Target: 6-carboxy-5,6,7,8-tetrahydropterin synthase from Syntrophomonadaceae.

Target sequence: MPYYLTVSQNFEAAHYLSGYSGNCANIHGHTWKVEVTIVGSQLDSIGMLVDFRDIRRELAAVLVQFDHALINEIAPFDKINPTSENLAFFIYQHMKGQFAGYRLESVKVWESEHAWAVYKEEE

Starting nanobody, numbered sequentially along the chain: QLQLVESGGGLVQAGGSMRLSCAASGFSDDYIMGWHRQAPGKQRELVAKIYYSYIYYDDSVKGRFTISRDNTKNTVYLQMNSLKVEDTAVYYCAAKGVLPEDAGTYWGQGTQVTVSS

Predicted starting complex, target first:
Amino acid sequence: MPYYLTVSQNFEAAHYLSGYSGNCANIHGHTWKVEVTIVGSQLDSIGMLVDFRDIRRELAAVLVQFDHALINEIAPFDKINPTSENLAFFIYQHMKGQFAGYRLESVKVWESEHAWAVYKEEE
Amino acid sequence: QLQLVESGGGLVQAGGSMRLSCAASGFSDDYIMGWHRQAPGKQRELVAKIYYSYIYYDDSVKGRFTISRDNTKNTVYLQMNSLKVEDTAVYYCAAKGVLPEDAGTYWGQGTQVTVSS
């Protein structure tokens, strides 16, 4: 019976999408919300799967480069559009493997309060 | 061709230091470079990784090991200080792409580190 643990963090950043025909082609800023979900079945002796503070600390370390920045100037987003999909993939690659004994289930990146992208790998 | 070749392993006394090198031929800066280790009878575990200014260390090595990358030599280093017998393992260099077109993980052949008491 698996437990799913989710941590979220926001950051403020600008981006634009090259080749898009719409308002997103222009530089614009907004609040980004990122959710990281860990899954596992084995609790420790005090009933915890993993400490939420550990997840939050590692996510913050990945996201700090984007905060109050133009994402398009930060590798690899100087080479690919900083879409929610590409951000989710990027964050997933950085977070994978950091939680020994538990699996990184997914990374969700909110494009707005109505839309988000999720990246996950098959088991 | 993309290739990872580790070097610098060997025998060292507890409390000593050693520097591992990983020649990362063909890997651009858009790869997360890392070191993993596998002790006898244990699973391979992440030790450290680096991508630009992002650096991660496993808690068991934090404060003792330092990962660095020299882009002019296409080489990743792991400086290991205050070595313990528990650090004995085969150390593997790894590269993981952050562009979807470069998805996948590449591994070197490994280098043995043996820490004697």

All structures and binding changes described here are computed predictions, not experimental observations.

## Round 1

What does K49→F + Y54→N in CDR2 do to the starting nanobody?

Prediction: It ranks far worse, with no reliable bound pose. Originally, binder K49 hydrogen-bonds to the backbone of target H94 and K96, while binder Y54 rests against target A61, V62 and H94. Phenylalanine cannot donate those bonds and asparagine covers less surface, so either mutation could be responsible.

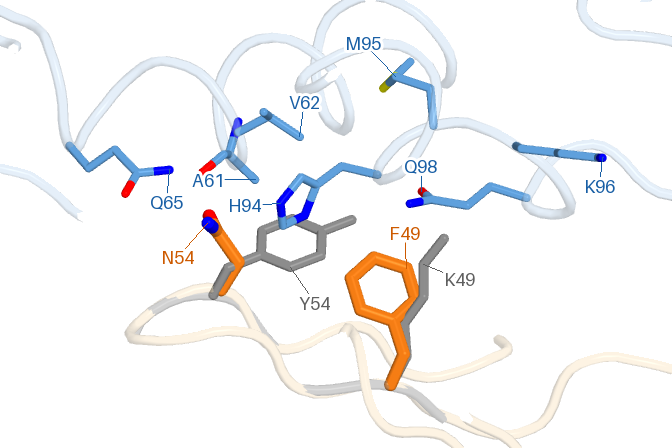
K49→F + Y54→N overlaid on the earlier pose, with old side chains gray, new ones orange, and target residues, including V62, H94 and K96, blue. Here and below, any dashes link polar atoms that lie close in one sampled model; the text follows the consensus of the predictions, so the two can differ.

## Round 2

How does D30→V in CDR1 fare together with K49→L?

Prediction: The pair comes out far behind, and its placement is uncertain. Binder D30 had formed a salt bridge with target K79. Two hydrophobic replacements remove both that charge pairing and the amine at binder position 49, which plausibly explains the drop.

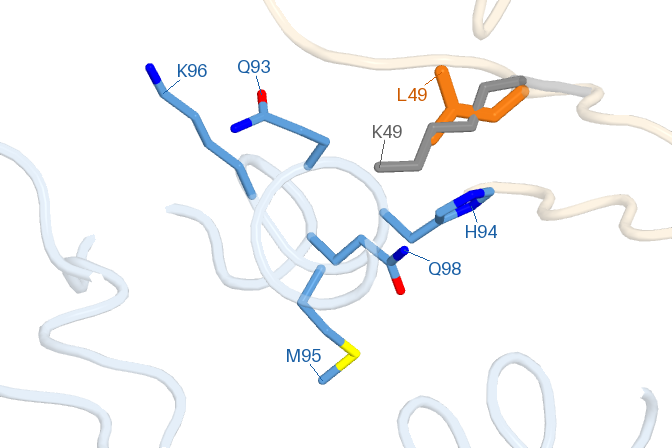
K49→L overlaid on the earlier pose, near target H94, K96 and Q98.

## Round 3

What happens in CDR3 with G97→S + A103→G?

Prediction: This is predicted to be very harmful, and no dependable pose emerges. Binder G97 only grazed target F89 and Q93, while binder A103 leaned on F89. Serine may crowd the loop, or glycine may give up a useful methyl contact.

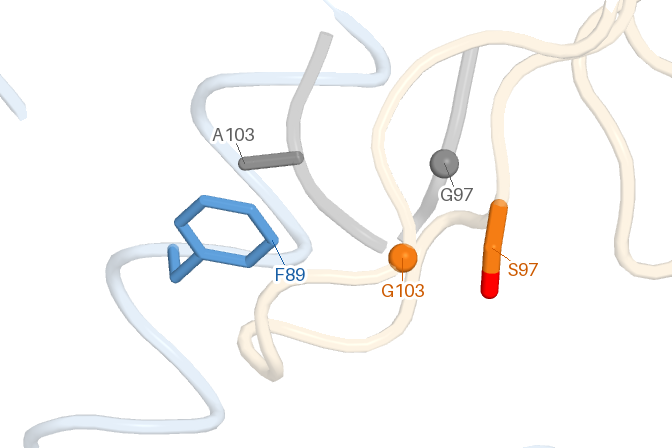
G97→S + A103→G beside target F89.

## Round 4

Does Y56→N in CDR2 make a difference?

Prediction: It is predicted to be harmless, ranking about level, and the starting design remains the running best. Tyrosine's packing against target E58 and Q98 gives way to a hydrogen bond with E58. Binder K49 and Y54 lose some contacts while binder K96 gains bonds to the target backbone, so the changes may cancel.

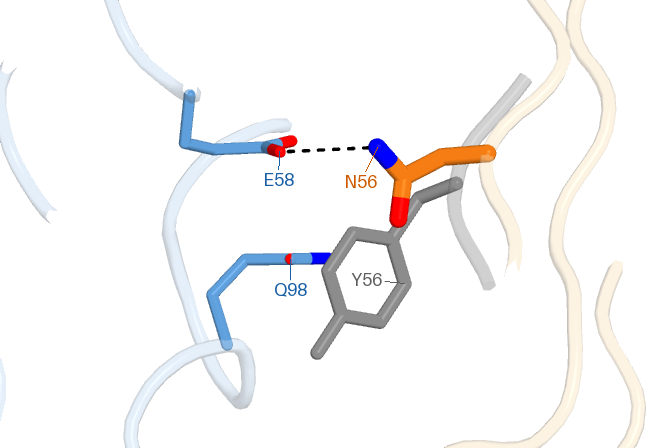
Y56→N with target E58 and Q98.

## Round 5

What comes of the aromatic pair K49→Y + P100→W?

Prediction: The variant is predicted to bind far worse and cannot be placed reliably. Tyrosine is probably a poor substitute for lysine's flexible reach to the target backbone. In CDR3, tryptophan also replaces a compact, rigid proline that sat against target F89.

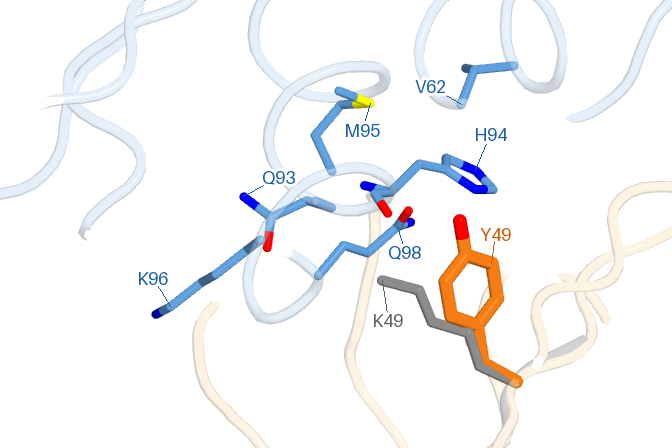
K49→Y overlaid on the earlier pose, among target H94, K96 and Q98.

## Round 6

What is the effect of Y51→Q alone in CDR2?

Prediction: It is far inferior by the score, with no trustworthy pose. Binder Y51 had nestled against target F90 and H94 and hydrogen-bonded to the backbone of A75. Glutamine can still form hydrogen bonds, which suggests that the ring's shape and reach are what matter.

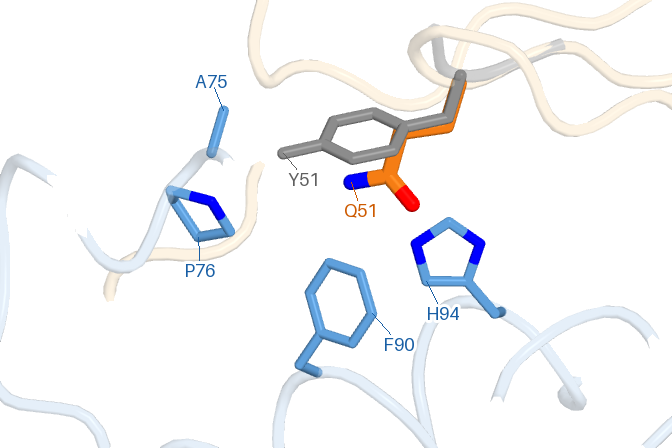
Y51→Q overlaid on the earlier pose, with target A75, P76, F90 and H94.

## Round 7

How does Y51→T + P100→W compare with the running best?

Prediction: It ranks far worse, and its binding mode is unresolved. Threonine is probably too short to fill tyrosine's place against target F90 and H94. The tryptophan replacing proline near target F89 may add to the cost, but its share cannot be separated.

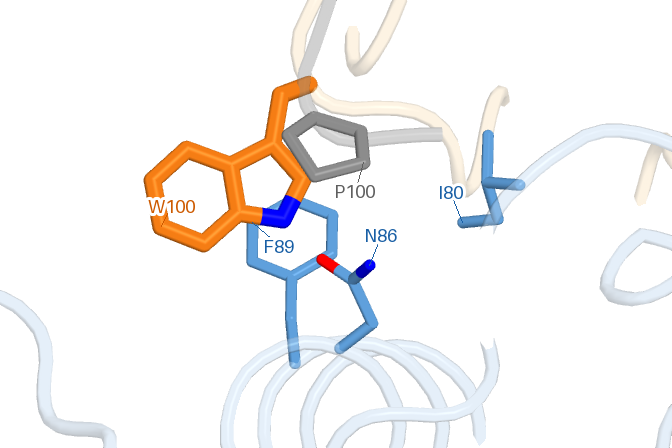
P100→W near target I80, N86 and F89.

## Round 8

What about K49→Y + P100→I?

Prediction: This pair falls far behind, again without a settled pose. Putting isoleucine instead of tryptophan near target F89 does not rescue the round 5 design. Both variants give up lysine's bonds to the target backbone and proline's rigidity, so either loss could matter.

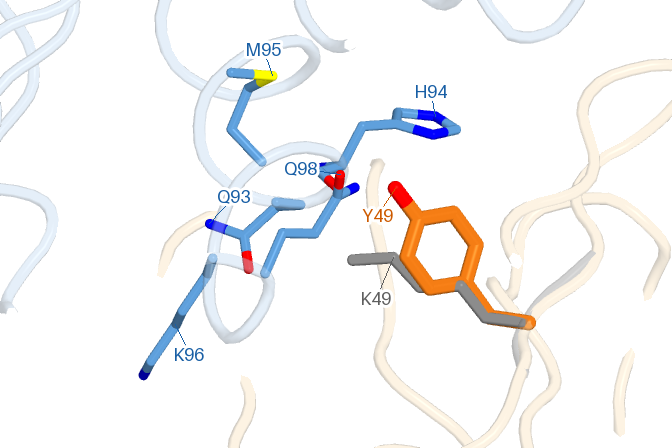
K49→Y overlaid on the earlier pose, beside target Q93, H94 and K96.

## Round 9

How does CDR1 respond to D30→Q + I32→T?

Prediction: The combination is predicted to be very harmful and leaves the pose in doubt. Glutamine lacks the charge that paired with target K79, and threonine offers less nonpolar surface where isoleucine met target Q93 and H94. Both may contribute.

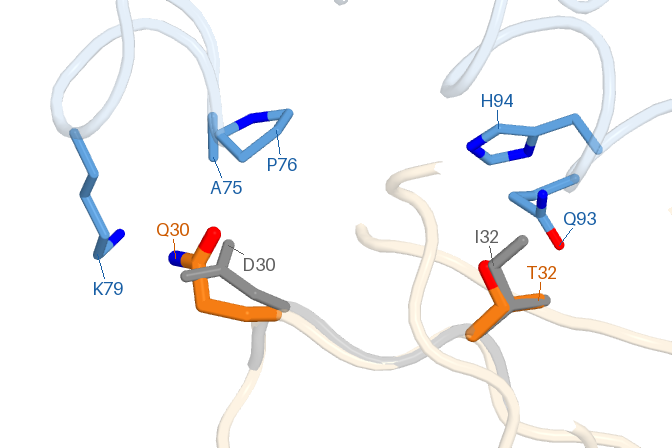
D30→Q + I32→T overlaid on the earlier pose, with target K79, Q93 and H94.

## Round 10

What follows from Y52→V + K96→I, in CDR2 and CDR3?

Prediction: The design ranks far better and becomes the running best, carrying both mutations forward. Binder V52 only brushes target A75, where tyrosine had packed. Binder I96 keeps the contact with target Q93 and adds one with the target's own K96. Elsewhere, binder L46 settles against target G97 and Q98, and binder Y51 against target A75.

Isoleucine may help by removing a positive charge near the target lysine and meeting its hydrocarbon stem, though neither mutation is tested alone.

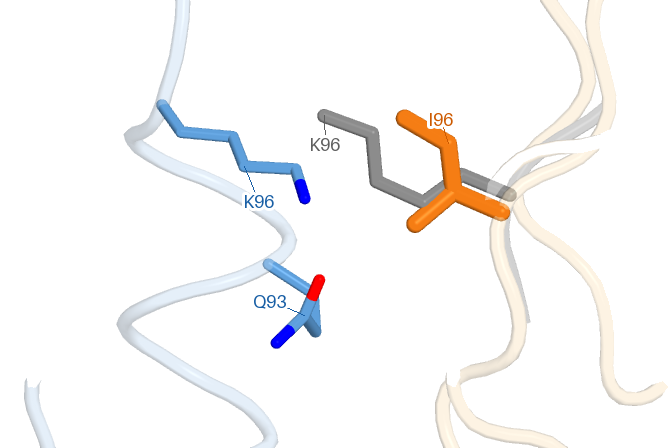
Binder K96→I with target Q93 and K96.

## Round 11

What does L99→F do in CDR3?

Prediction: It is predicted to bind worse. Phenylalanine keeps leucine's contacts with target P76 and I80 and also reaches K79, while the backbone of binder G97 gains a hydrogen bond to target Q93. These added contacts do not explain the decline, but the flat ring may fit less comfortably.

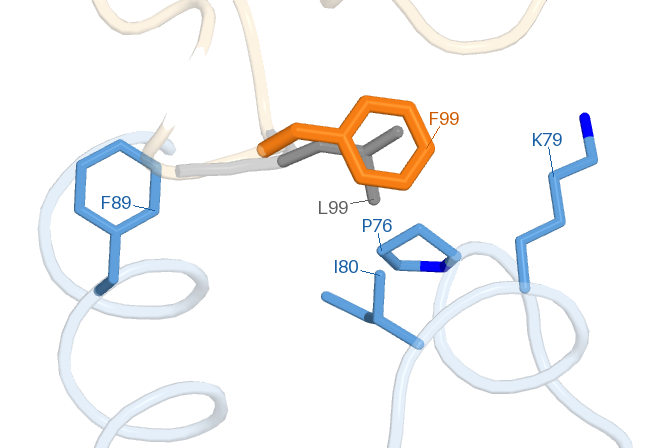
L99→F among target P76, K79, I80 and F89.

## Round 12

Where does L99→M + P100→Y rank?

Prediction: It comes out behind the running best. Methionine still touches target P76 and I80, and tyrosine keeps target F89 while reaching Y119. Binder Y51 trades packing against target P76 for a bond to the A75 backbone. The contacts show no clear cause, though losing proline could loosen the loop.

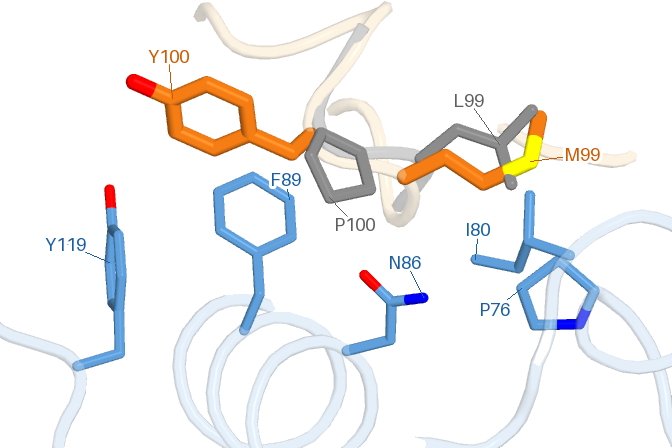
L99→M + P100→Y with target P76, I80, F89 and Y119.

## Round 13

What if Y51→E puts a negative charge in CDR2?

Prediction: The variant ranks far worse. Glutamate touches and hydrogen-bonds to target H94, but tyrosine's packing against target A75, P76 and F90 disappears, as does the bond from binder Y54 to target Q98. Together with round 6, this suggests that the largely nonpolar patch prefers a ring to a polar chain.

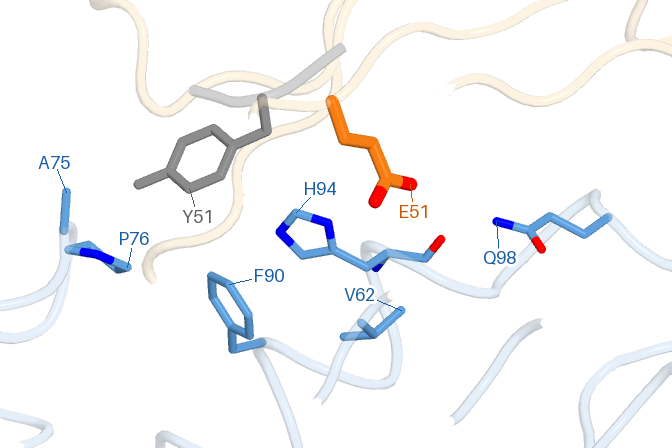
Y51→E facing target A75, P76, F90 and H94.

## Round 14

How do the smaller side chains of Y56→S + L99→T perform?

Prediction: The pair is inferior by the score. Serine hydrogen-bonds to target E58 but gives up tyrosine's contacts with Q98, while threonine still meets target P76 and I80. Because a similar trade at binder position 56 was neutral on the starting design, suspicion falls on the more polar residue at 99, without proof.

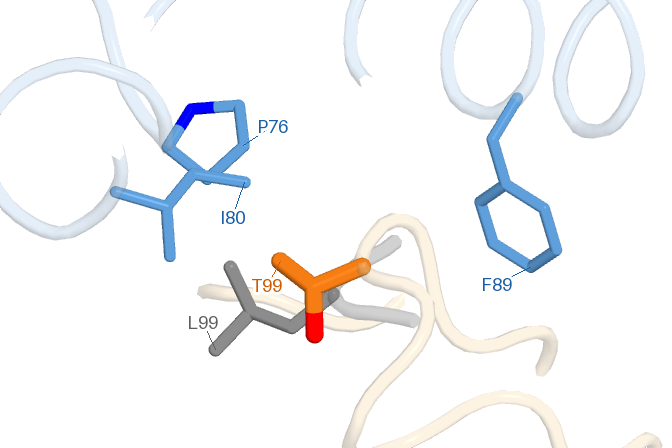
L99→T beside target P76, I80 and F89.

## Round 15

What does Y54→S change on its own?

Prediction: It is predicted to be harmful. Tyrosine had covered target A61, V62 and H94 and hydrogen-bonded to Q98, whereas serine makes no lasting contact. Binder K49 loses some contacts too. A large side chain seems necessary to span these helical target residues.

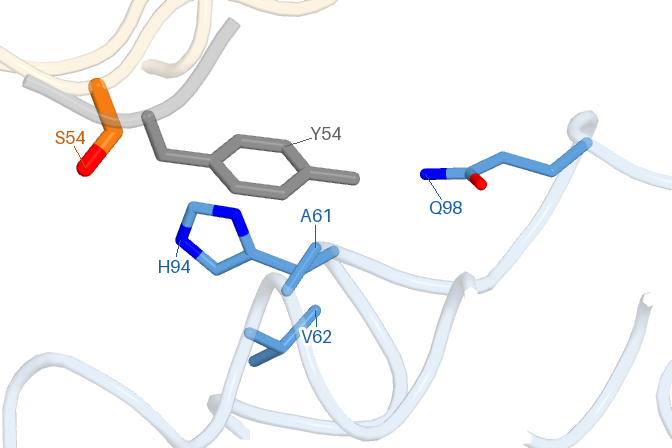
Y54→S with target A61, V62, H94 and Q98.

## Round 16

How does I32→H fare in CDR1?

Prediction: It ranks worse. Histidine retains the packing against target Q93 and H94 and adds a hydrogen bond to H94, but binder I96 loses touch with target K96. The new bond may not repay that loss or the cost of shielding a polar ring from water.

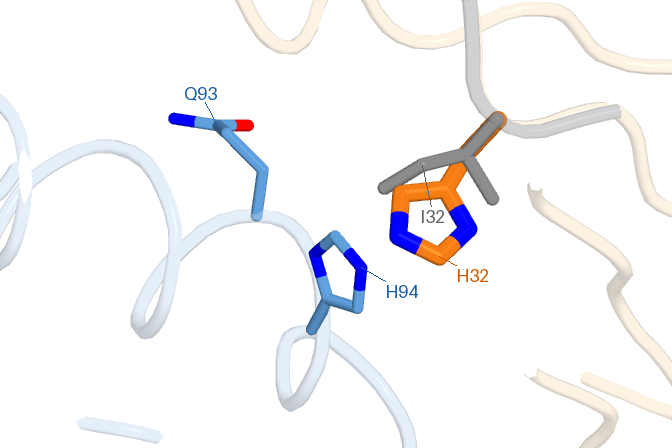
I32→H next to target Q93 and H94.

## Round 17

What if Y56→R puts a positive charge in CDR2?

Prediction: The mutation is predicted to be helpful and joins the running best. Where tyrosine lay against target E58 and Q98, arginine forms a salt bridge with E58 and touches A61. Binder K49 gains a hydrogen bond to target Q98 and binder T105 one to target K96, although binder L46 loses its packing and K49 its bond to the target K96 backbone.

Asparagine's neutral hydrogen bond to E58 brought no gain, so charge pairing is a likely advantage, apparently outweighing repulsion from nearby target R57.

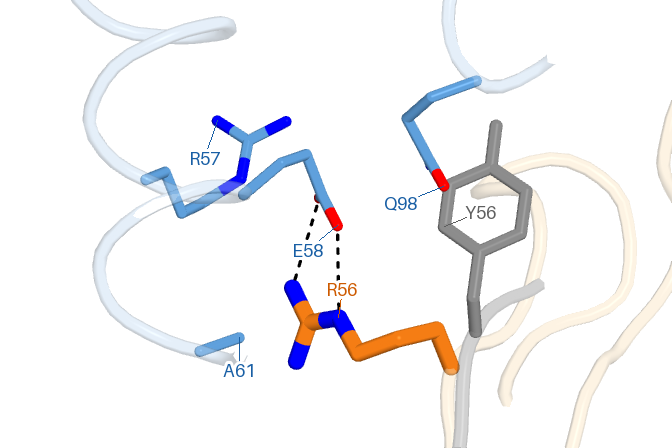
Y56→R among target R57, E58, A61 and Q98.

## Round 18

What is the result of L99→A + T105→I in CDR3?

Prediction: The design comes out behind. Alanine still reaches target P76 but not I80, and isoleucine cannot keep threonine's hydrogen bond to target K96. Binder Y51 also loses packing, and binder D30 lies near the like-charged target D78. Any of these could contribute.

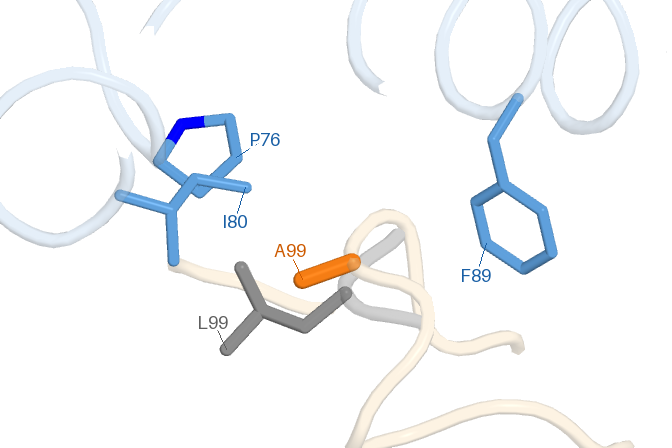
L99→A near target P76, I80 and F89.

## Round 19

What does K49→T + V98→W do across CDR2 and CDR3?

Prediction: It is predicted to bind far worse, with no credible pose. Threonine is probably too short for lysine's bonds to target Q98 and the H94 backbone. Tryptophan may also overfill the space where valine met target P76 and F90.

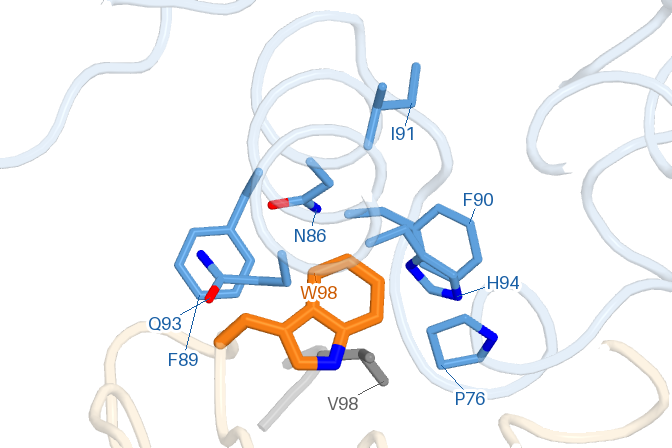
V98→W overlaid on the earlier pose, with target P76, F89 and F90.

## The overall best

The round 17 design, carrying Y52→V + Y56→R + K96→I, ranks far better than the start and has a confidently predicted interface.

Its sequence: QLQLVESGGGLVQAGGSMRLSCAASGFSDDYIMGWHRQAPGKQRELVAKIYVSYIRYDDSVKGRFTISRDNTKNTVYLQMNSLKVEDTAVYYCAAIGVLPEDAGTYWGQGTQVTVSS

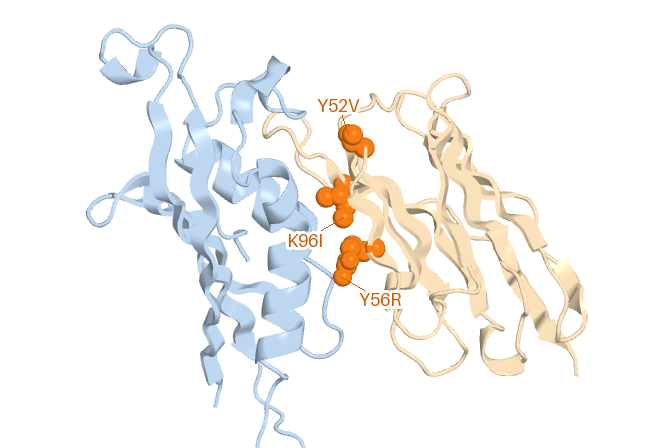
The whole final complex, with the target pale blue, the binder pale orange and the mutated side chains as orange spheres.

## What does this target want from a binder?

The predictions favor a closely fitted, largely nonpolar core. Tyrosines at binder positions 51 and 54 cover the target surfaces around F90 and V62. Branched aliphatic side chains suit the neighboring sites: binder I32 against target Q93 and H94, binder V98 and L99 around target P76, and binder I96, introduced together with V52, beside target K96. Binder P100 and A103 supply compact contacts with target F89.

Around this core, the predictions favor arginine at binder position 56 to pair with target E58. They also support keeping binder K49 for its bond to the target H94 backbone and binder D30 for its salt bridge with target K79, although these two are only ever changed alongside other mutations.

They disfavor replacing the rings at binder positions 51 and 54 with smaller polar side chains, putting histidine at 32, or adding aromatic bulk at 98 to 100, where only L99→F is tested alone. Extra contacts do not by themselves improve predicted binding.